Designing a nanobody against the phosphocarrier protein HPr

This site on bacterial HPr poses a mixed chemical problem: a binder must cover a greasy, methionine-rich helix while accommodating the histidines and charged side chains around it.

The target sequence is: MAERSVQIVNKHGLHARPAAEVVKAASRFKADITICRDDLEVNGKSIMGVMMLAAEFGATITLRATGPDADDALEALTTLVASRFGEA

The starting nanobody is: ELQLVESGGGLVQAGGSLTVSCAASGRTSSIIFMGWSRQAPGKERELVAVIDNRGGTGMADTVKGRFTISRDNAKNTLYLQMNSLKPEDTAMYYCFARLLGSRSRAYWGQGTQVTVSG

The two are predicted to dock like this:
């Protein structure tokens, strides 16, 4: 299991469009991906799951991956968050 | 404090339609996320549909194309329009919401029963 914490840096946070980008990116990997905020854990490959985090600007989320490509998955997801999901 | 009250549940024949509602009161201006879950007898609670502050929605595959989630911000009311109902949709339907600054805490209603016969 690999794990990494990242901060939400796009203005509107983890709403439906960024959540869809997360699911798209996560689904390219074989690893099981869990995204956590406080005591809430969601399936990173589930659009409703990721939306449930409701992570606003400045919120910290934890990315967890287990599987053969876990490190690659974490790197891809970290980069996606840092790029503000292509938004302001 | 935020309160959520569901209504509109009832008995309906398969193939029929029903709208359930969730009236929010209290700290409604801080709501950042709302949704519906359901729990059938002997099964775990499952997410049905969600809606964010920007109107973006997510739906479970089992109800996609049949259910529509919507929110009336002026009335602070969340709706779930359920069409083409199947006996498998029989469950207690729960409204939930998340508030800005509440960390991971979700507020839940007491539920409204939907029973689909036929």
């Amino acid at each position: 299991m690999a794990e990494r914490s990242v901060q939400i840096v796009n203005k509107h946070g983890l709403h439906a469009r960024p959540a869809a980008e997360v699911v798209k990116a996560a689904s390219r990997f074989k690893a099981d991906i869990t995204i956590c905020r406080d005591d809430l854990e969601v399936n990173g490959k589930s659009i409703m799951g990721v939306m449930m985090l409701a992570a606003e600007f400045g919120a910290t989320i934890t990315l967890r991956a287990t599987g053969p490509d876990a490190d690659d998955a974490l790197e891809a997801l970290t980069t996606l968050v840092a790029s503000r999901f292509g938004e302001a | 404090e935020l309160q959520l009250v569901e209504s509109g549940g009832g008995l309906v024949q398969a193939g029929g339609s029903l709208t359930v509602s969730c009236a929010a009161s209290g700290r409604t201006s801080s709501i950042i996320f709302m949704g519906w879950s359901r729990q059938a007898p002997g099964k775990e609670r499952e997410l049905v549909a969600v809606i964010d502050n920007r109107g973006g929605t997510g739906m479970a595959d089992t109800v996609k194309g049949r259910f529509t989630i919507s929110r009336d911000n002026a009335k602070n009311t969340l709706y779930l329009q359920m069409n083409s109902l199947k006996p498998e949709d029989t469950a207690m339907y729960y409204c939930f919401a998340r508030l800005l600054g509440s960390r991971s805490r979700a507020y839940w209603g007491q539920g409204t029963q939907v029973t689909v016969s036929g």

All structures and binding effects here are computed, and none has been tested experimentally. Target residues carry the label HPr; all others belong to the nanobody, numbered sequentially rather than by an antibody scheme. Each design is made from, and compared with, the best design so far.

In the CDR3 loop, the backbone of Ser104 hydrogen-bonds to HPr Asp38, while Arg105 has no lasting contact. Is Ser104→Gly + Arg105→Gln harmful or helpful?

Prediction: Neither, apparently. Neither new residue keeps a contact, suggesting that the hydrogen bond is dispensable here. The starting design stays.

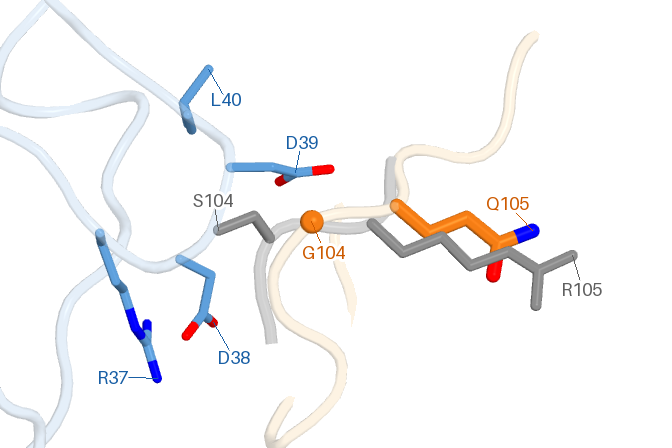
Ser104→Gly + Arg105→Gln near HPr Asp38 and Asp39, with old side chains gray, new ones orange and target residues blue. Here and below, any dashes link polar atoms that lie close in one sampled model; the description keeps to bonds found in a majority of the models.

Ile32 in CDR1 rests against HPr Ala54. Arg98 in CDR3 hydrogen-bonds to the backbone of HPr Met52, but lies near the similarly charged HPr Arg37. How does Ile32→Glu + Arg98→Ile change affinity?

Prediction: It probably lowers it greatly, and the pair is dropped. No reliable binding arrangement emerges. Losing arginine's hydrogen bond or placing a charge against alanine could be responsible.

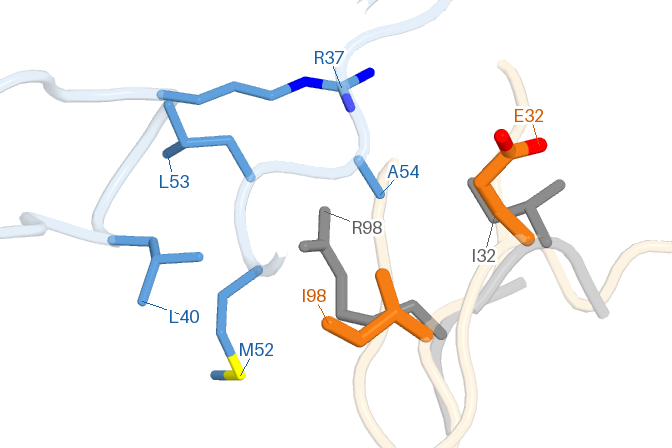
Ile32→Glu + Arg98→Ile, overlaid on the earlier pose, near HPr Arg37, Met52 and Ala54.

Gly58 in CDR2 grazes HPr Met48 and Met51, and Arg103 in CDR3 lies against HPr Asp38. Good or bad for binding: Gly58→Ile + Arg103→Asn?

Prediction: Very bad, so neither is kept. The nanobody's placement becomes uncertain. Isoleucine may crowd the helix, while asparagine removes a positive charge beside an acidic loop.

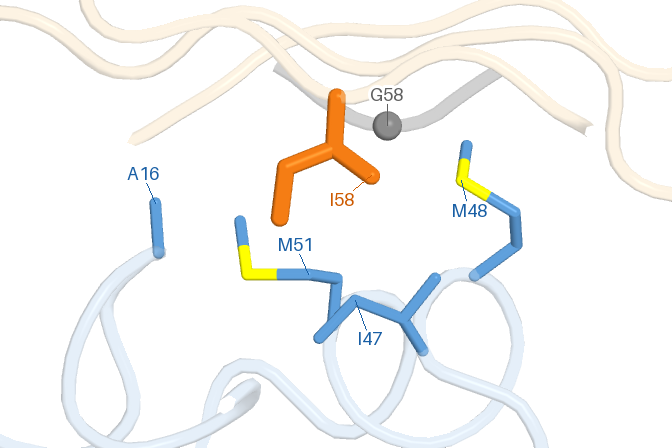
Gly58→Ile beside HPr Ile47, Met48 and Met51.

Phe33 in CDR1 contacts HPr Met51, Met52 and Ala54, and Leu100 in CDR3 leans on HPr Glu56. Would Phe33→Val + Leu100→Arg be worth keeping?

Prediction: Yes, modeled binding improves greatly, and both carry forward. Val33 only brushes HPr Met51 and Ala54, while Arg100 forms a salt bridge with HPr Glu56. Relief of crowding, the new charge pair, or both may explain the gain.

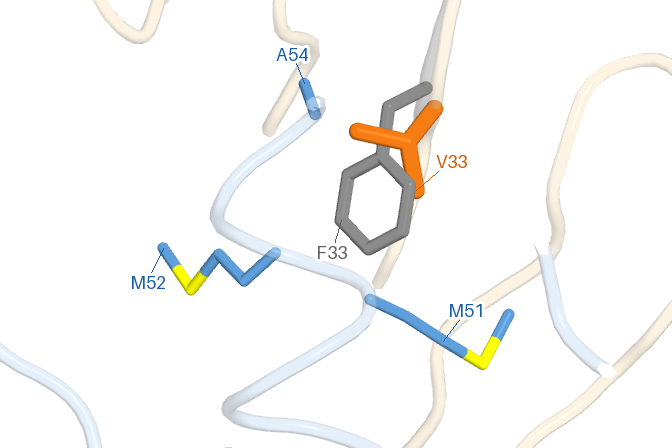
Phe33→Val beside HPr Met51, Met52 and Ala54.

Arg54 in CDR2 lies against HPr His12 and His15, hydrogen-bonding to the former. Arg98 touches HPr Ala54 and still bonds to the target backbone near HPr Arg37. Briefly, what does Arg54→Tyr + Arg98→Asp do to binding?

Prediction: It is expected to impair it severely, and is rejected. No dependable complex forms in the model. Any relief of charge repulsion may be outweighed by losing the arginines' hydrogen bonds.

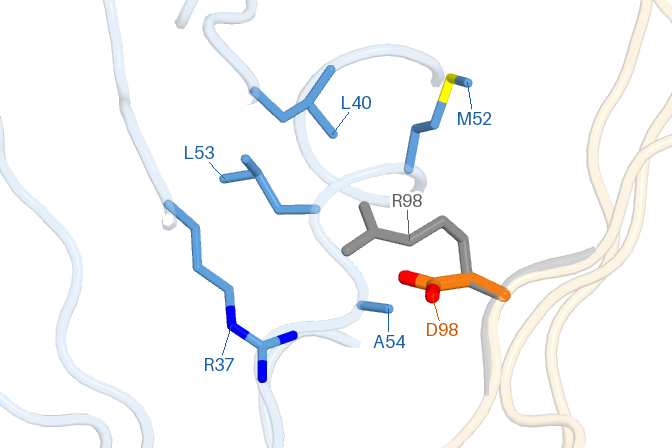
Arg98→Asp, overlaid on the earlier pose, near HPr Arg37 and Met52.

Asp52 in CDR2 hydrogen-bonds to the backbone of HPr Ala16 and contacts HPr His15 and Met51. Phe96 in CDR3 presses on HPr Met52. Would Asp52→Ala + Phe96→Leu compromise the nanobody's hold?

Prediction: Yes, probably badly, so both are discarded. Leu96 still meets HPr Met52, but Ala52 merely skims HPr Met51. Although Ile32 and Val33 gain contacts, Arg54 leaves HPr His15, Arg98 loses its backbone bond and Arg100 its salt bridge. Smaller side chains may let the whole interface shift.

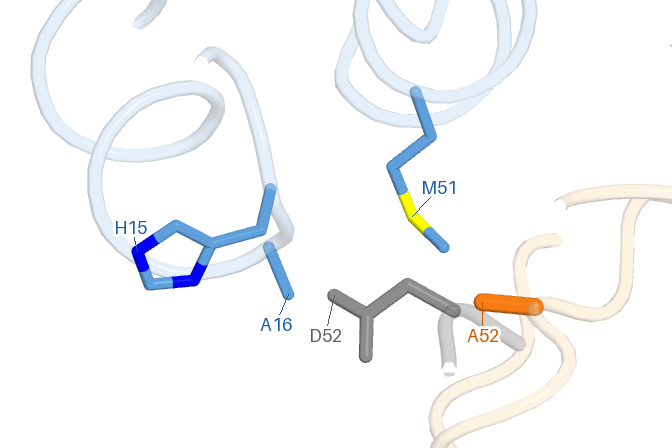
Asp52→Ala beside HPr His15, Ala16 and Met51.

Val50 in CDR2 nestles against HPr Met48 and Met51. Is Val50→Phe harmful or helpful?

Prediction: Very harmful, apparently, and valine stays. The model finds no convincing fit, suggesting that this hydrophobic spot lacks room for an aromatic ring.

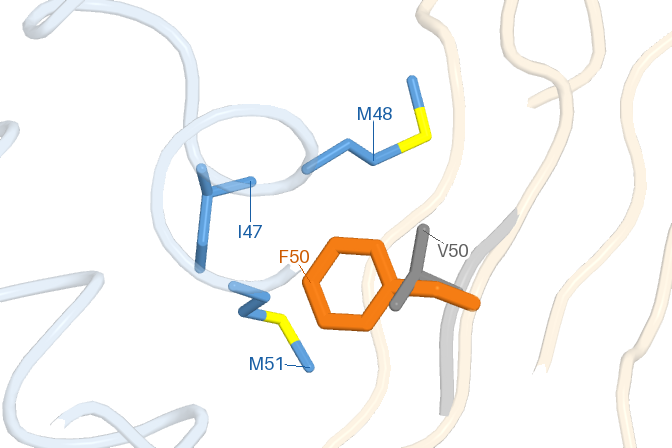
Val50→Phe, overlaid on the earlier pose, near HPr Ile47, Met48 and Met51.

Asp52 bonds to the backbone of HPr Ala16, while Met59 in CDR2 lightly touches HPr Met48. How does Asp52→Trp + Met59→Trp change affinity?

Prediction: It probably lowers it sharply, and neither is adopted. With no trustworthy pose, the cause is uncertain, but two bulky rings may not fit, and aspartate's hydrogen-bond acceptor is gone.

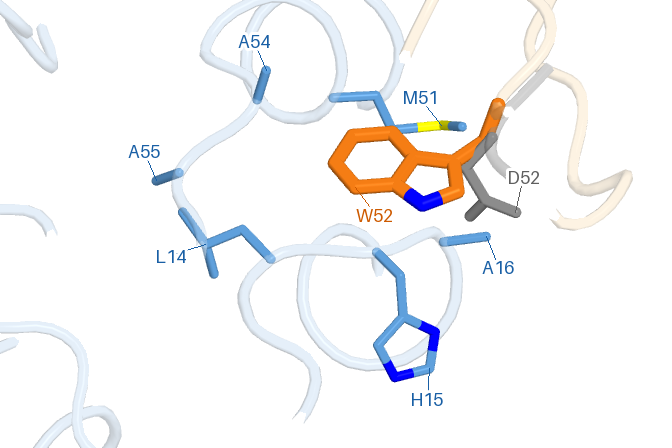
Asp52→Trp beside HPr His15, Ala16 and Met51.

Gly101 in CDR3 just reaches HPr Glu56. Good or bad for binding: Gly101→Asn?

Prediction: Neither good nor bad, so glycine stays. Asn101 makes the same glancing contact, and Ile32 now touches HPr Glu56 without evident benefit. Asparagine seems to add little at this edge.

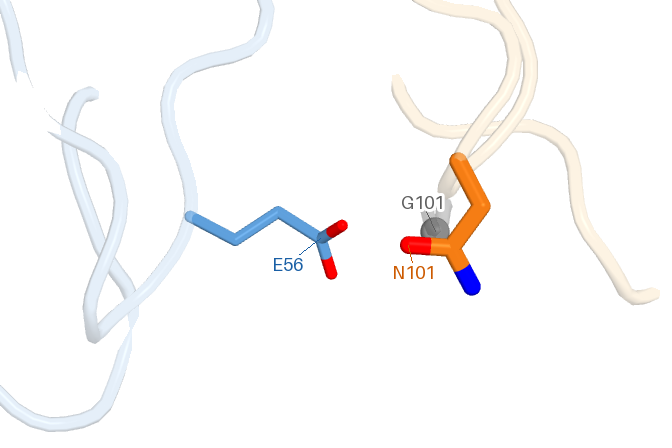
Gly101→Asn beside HPr Glu56.

Gly58 skims HPr Ile47, Met48 and Met51, and Arg98 bonds to the backbone of HPr Met52. Would Gly58→Tyr + Arg98→Glu be worth keeping?

Prediction: No, computed binding declines steeply, and the nanobody has no well-defined position. Glutamate might complement HPr Arg37 but cannot donate arginine's hydrogen bond, and tyrosine may be too large. Either could be at fault.

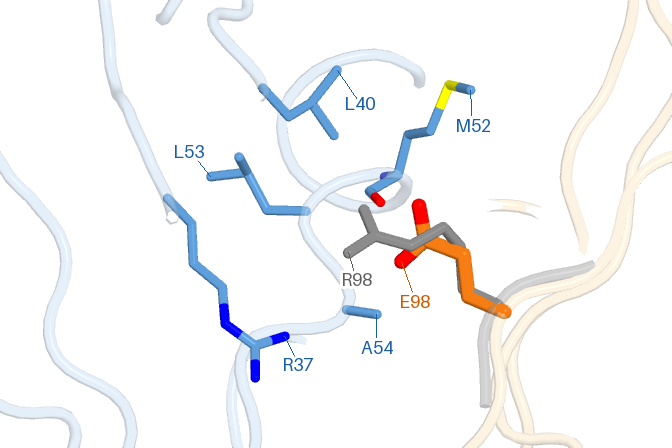
Arg98→Glu, overlaid on the earlier pose, near HPr Arg37 and Met52.

Ala106 in CDR3 makes no consistent contact with the target. Briefly, what does Ala106→Val do to binding?

Prediction: It is expected to improve it, and carries forward. Val106 reaches HPr Met52, plausibly burying more of that nonpolar side chain. Ile32 also meets HPr Glu56, though that contact brings no gain with Gly101→Asn.

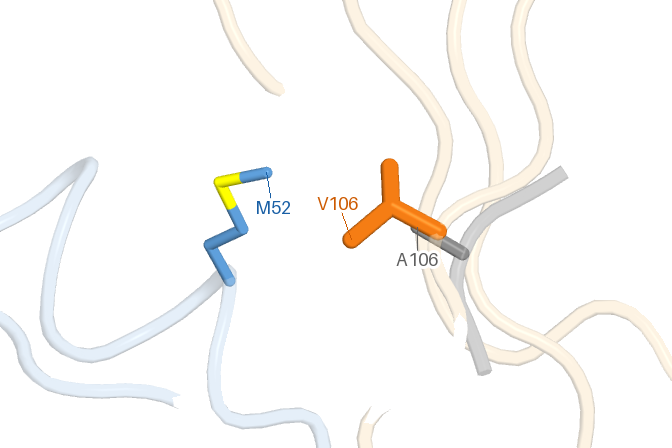
Ala106→Val beside HPr Met52.

Gly58 still only grazes the target helix, while Arg100 forms its salt bridge with HPr Glu56. Would Gly58→Ala + Arg100→Leu compromise the hold?

Prediction: Unlikely; the modeled hold tightens, and both are kept. Ala58 settles against HPr Ile47, and Leu100 touches HPr Glu56 without a charge pair. Ile32 leaves HPr Glu56, but Val33 meets HPr Ala54, the Arg103 backbone hydrogen-bonds to HPr Arg37, and Ser104 to HPr Asp39. The added methyl may fill a small gap, and the salt bridge appears unnecessary.

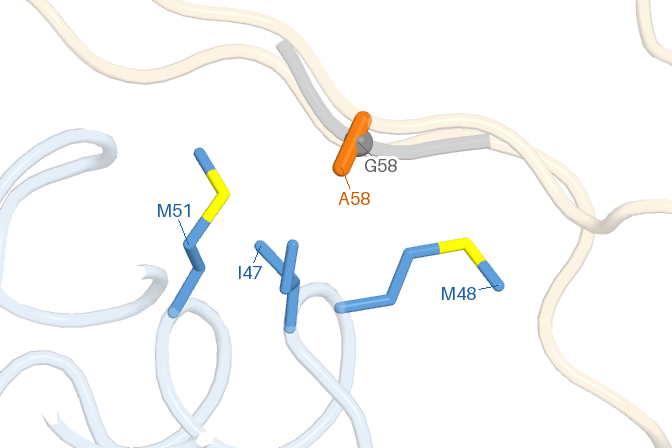
Gly58→Ala beside HPr Ile47, Met48 and Met51.

Phe96 covers HPr Met52, and Gly101 sits at the fringe of HPr Glu56. Is Phe96→Asn + Gly101→Pro harmful or helpful?

Prediction: Strongly harmful, apparently, and the pair is dropped. Asn96 scarcely reaches HPr Met52, and Pro101 has no stable contact. Other residues close around that methionine, while Arg103 loses its bond to HPr Arg37 and Ser104 leaves HPr Leu40. Lost aromatic packing or a proline-constrained loop could explain this.

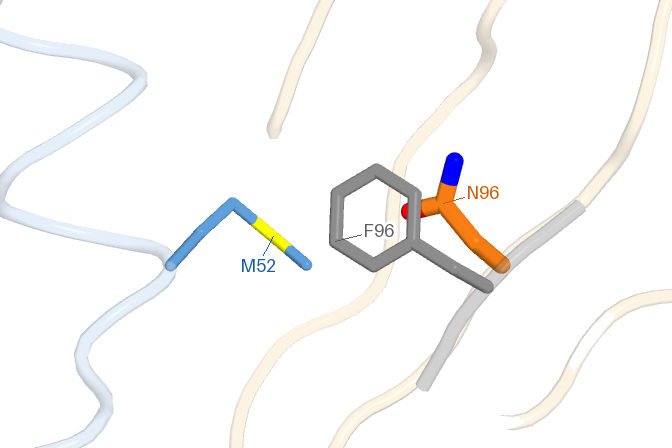
Phe96→Asn beside HPr Met52.

Val33 rests on HPr Ala54. How does Val33→Lys change affinity?

Prediction: It probably lowers it greatly, so valine remains. No credible complex emerges, likely because a long, charged side chain is costly to bury against a nonpolar surface.

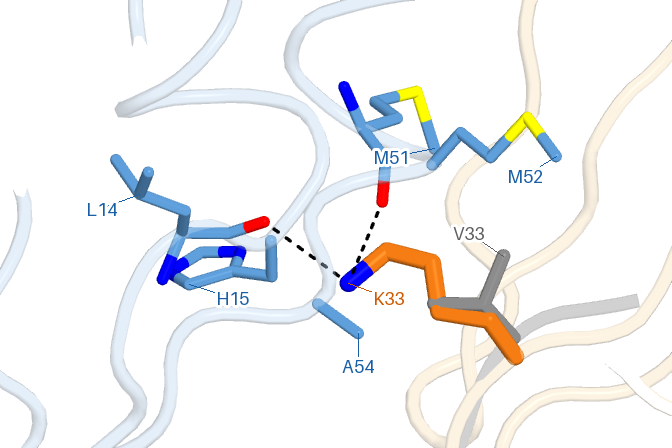
Val33→Lys beside HPr Met51, Met52 and Ala54.

Val33 still contacts HPr Ala54, and Gly101 brushes HPr Glu56. Good or bad for binding: Val33→Leu + Gly101→Asn?

Prediction: Neither, and the best design so far stands. Leu33 contacts HPr Met51 and Met52, and the Asn101 backbone hydrogen-bonds to HPr Glu56. However, Val106 leaves HPr Leu40 and framework Trp108 leaves HPr Met52, so gains and losses may cancel.

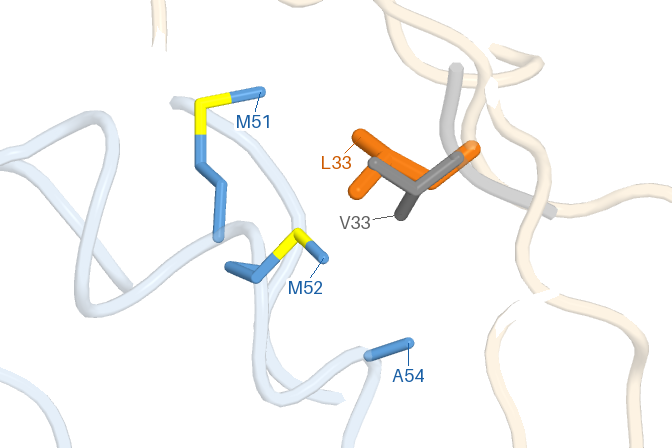
Val33→Leu beside HPr Met51, Met52 and Ala54.

Ser104 hydrogen-bonds to HPr Asp39 and touches HPr Leu40. Would Ser104→Asp be worth keeping?

Prediction: Not especially; computed binding barely changes, and serine stays. Asp104 contacts HPr Asp38 and Leu40 and bonds to the backbone of HPr Asp39, perhaps offsetting repulsion from the two target aspartates.

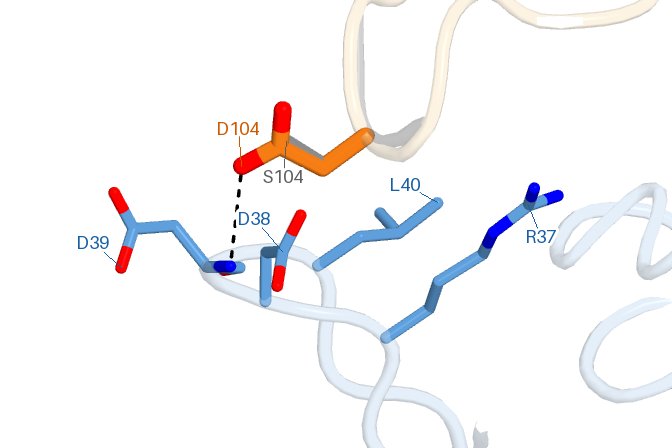
Ser104→Asp beside HPr Asp38, Asp39 and Leu40.

The best design overall carries Phe33→Val + Gly58→Ala + Ala106→Val, with position 100 back at leucine, and is predicted to bind far better than the start. Its sequence is: ELQLVESGGGLVQAGGSLTVSCAASGRTSSIIVMGWSRQAPGKERELVAVIDNRGGTAMADTVKGRFTISRDNAKNTLYLQMNSLKPEDTAMYYCFARLLGSRSRVYWGQGTQVTVSG

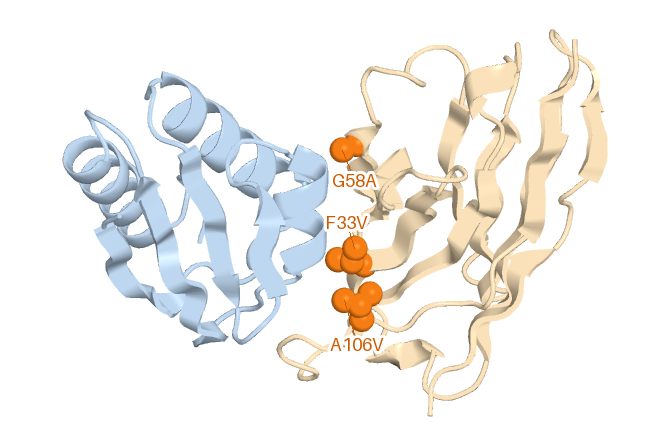
The final complex, with HPr pale blue, the nanobody pale orange and side chains that differ from the start as orange spheres.

The predictions favor a closely fitted nonpolar cover for the target helix: framework Leu47 and Val50 on HPr Met48, Val50 also on HPr Met51, and Leu47, Phe96, Val106 and Trp108 around HPr Met52. Valine or leucine suits position 33, and alanine suits 58, although Ala106→Val is the only gain isolated by a single substitution.

Around this core, the favored design keeps hydrogen bonds from Asp52 to the HPr Ala16 backbone, Arg54 to HPr His12, and Arg98 to the backbone of HPr Met52 and Leu53. Every design replacing one of these fares far worse, though always alongside a second substitution. Positions 100 and 104 appear more tolerant. The predictions argue against an aromatic ring at 50 and lysine at 33 and, less certainly, against bulk at 52 or 58 and smaller replacements for Phe96.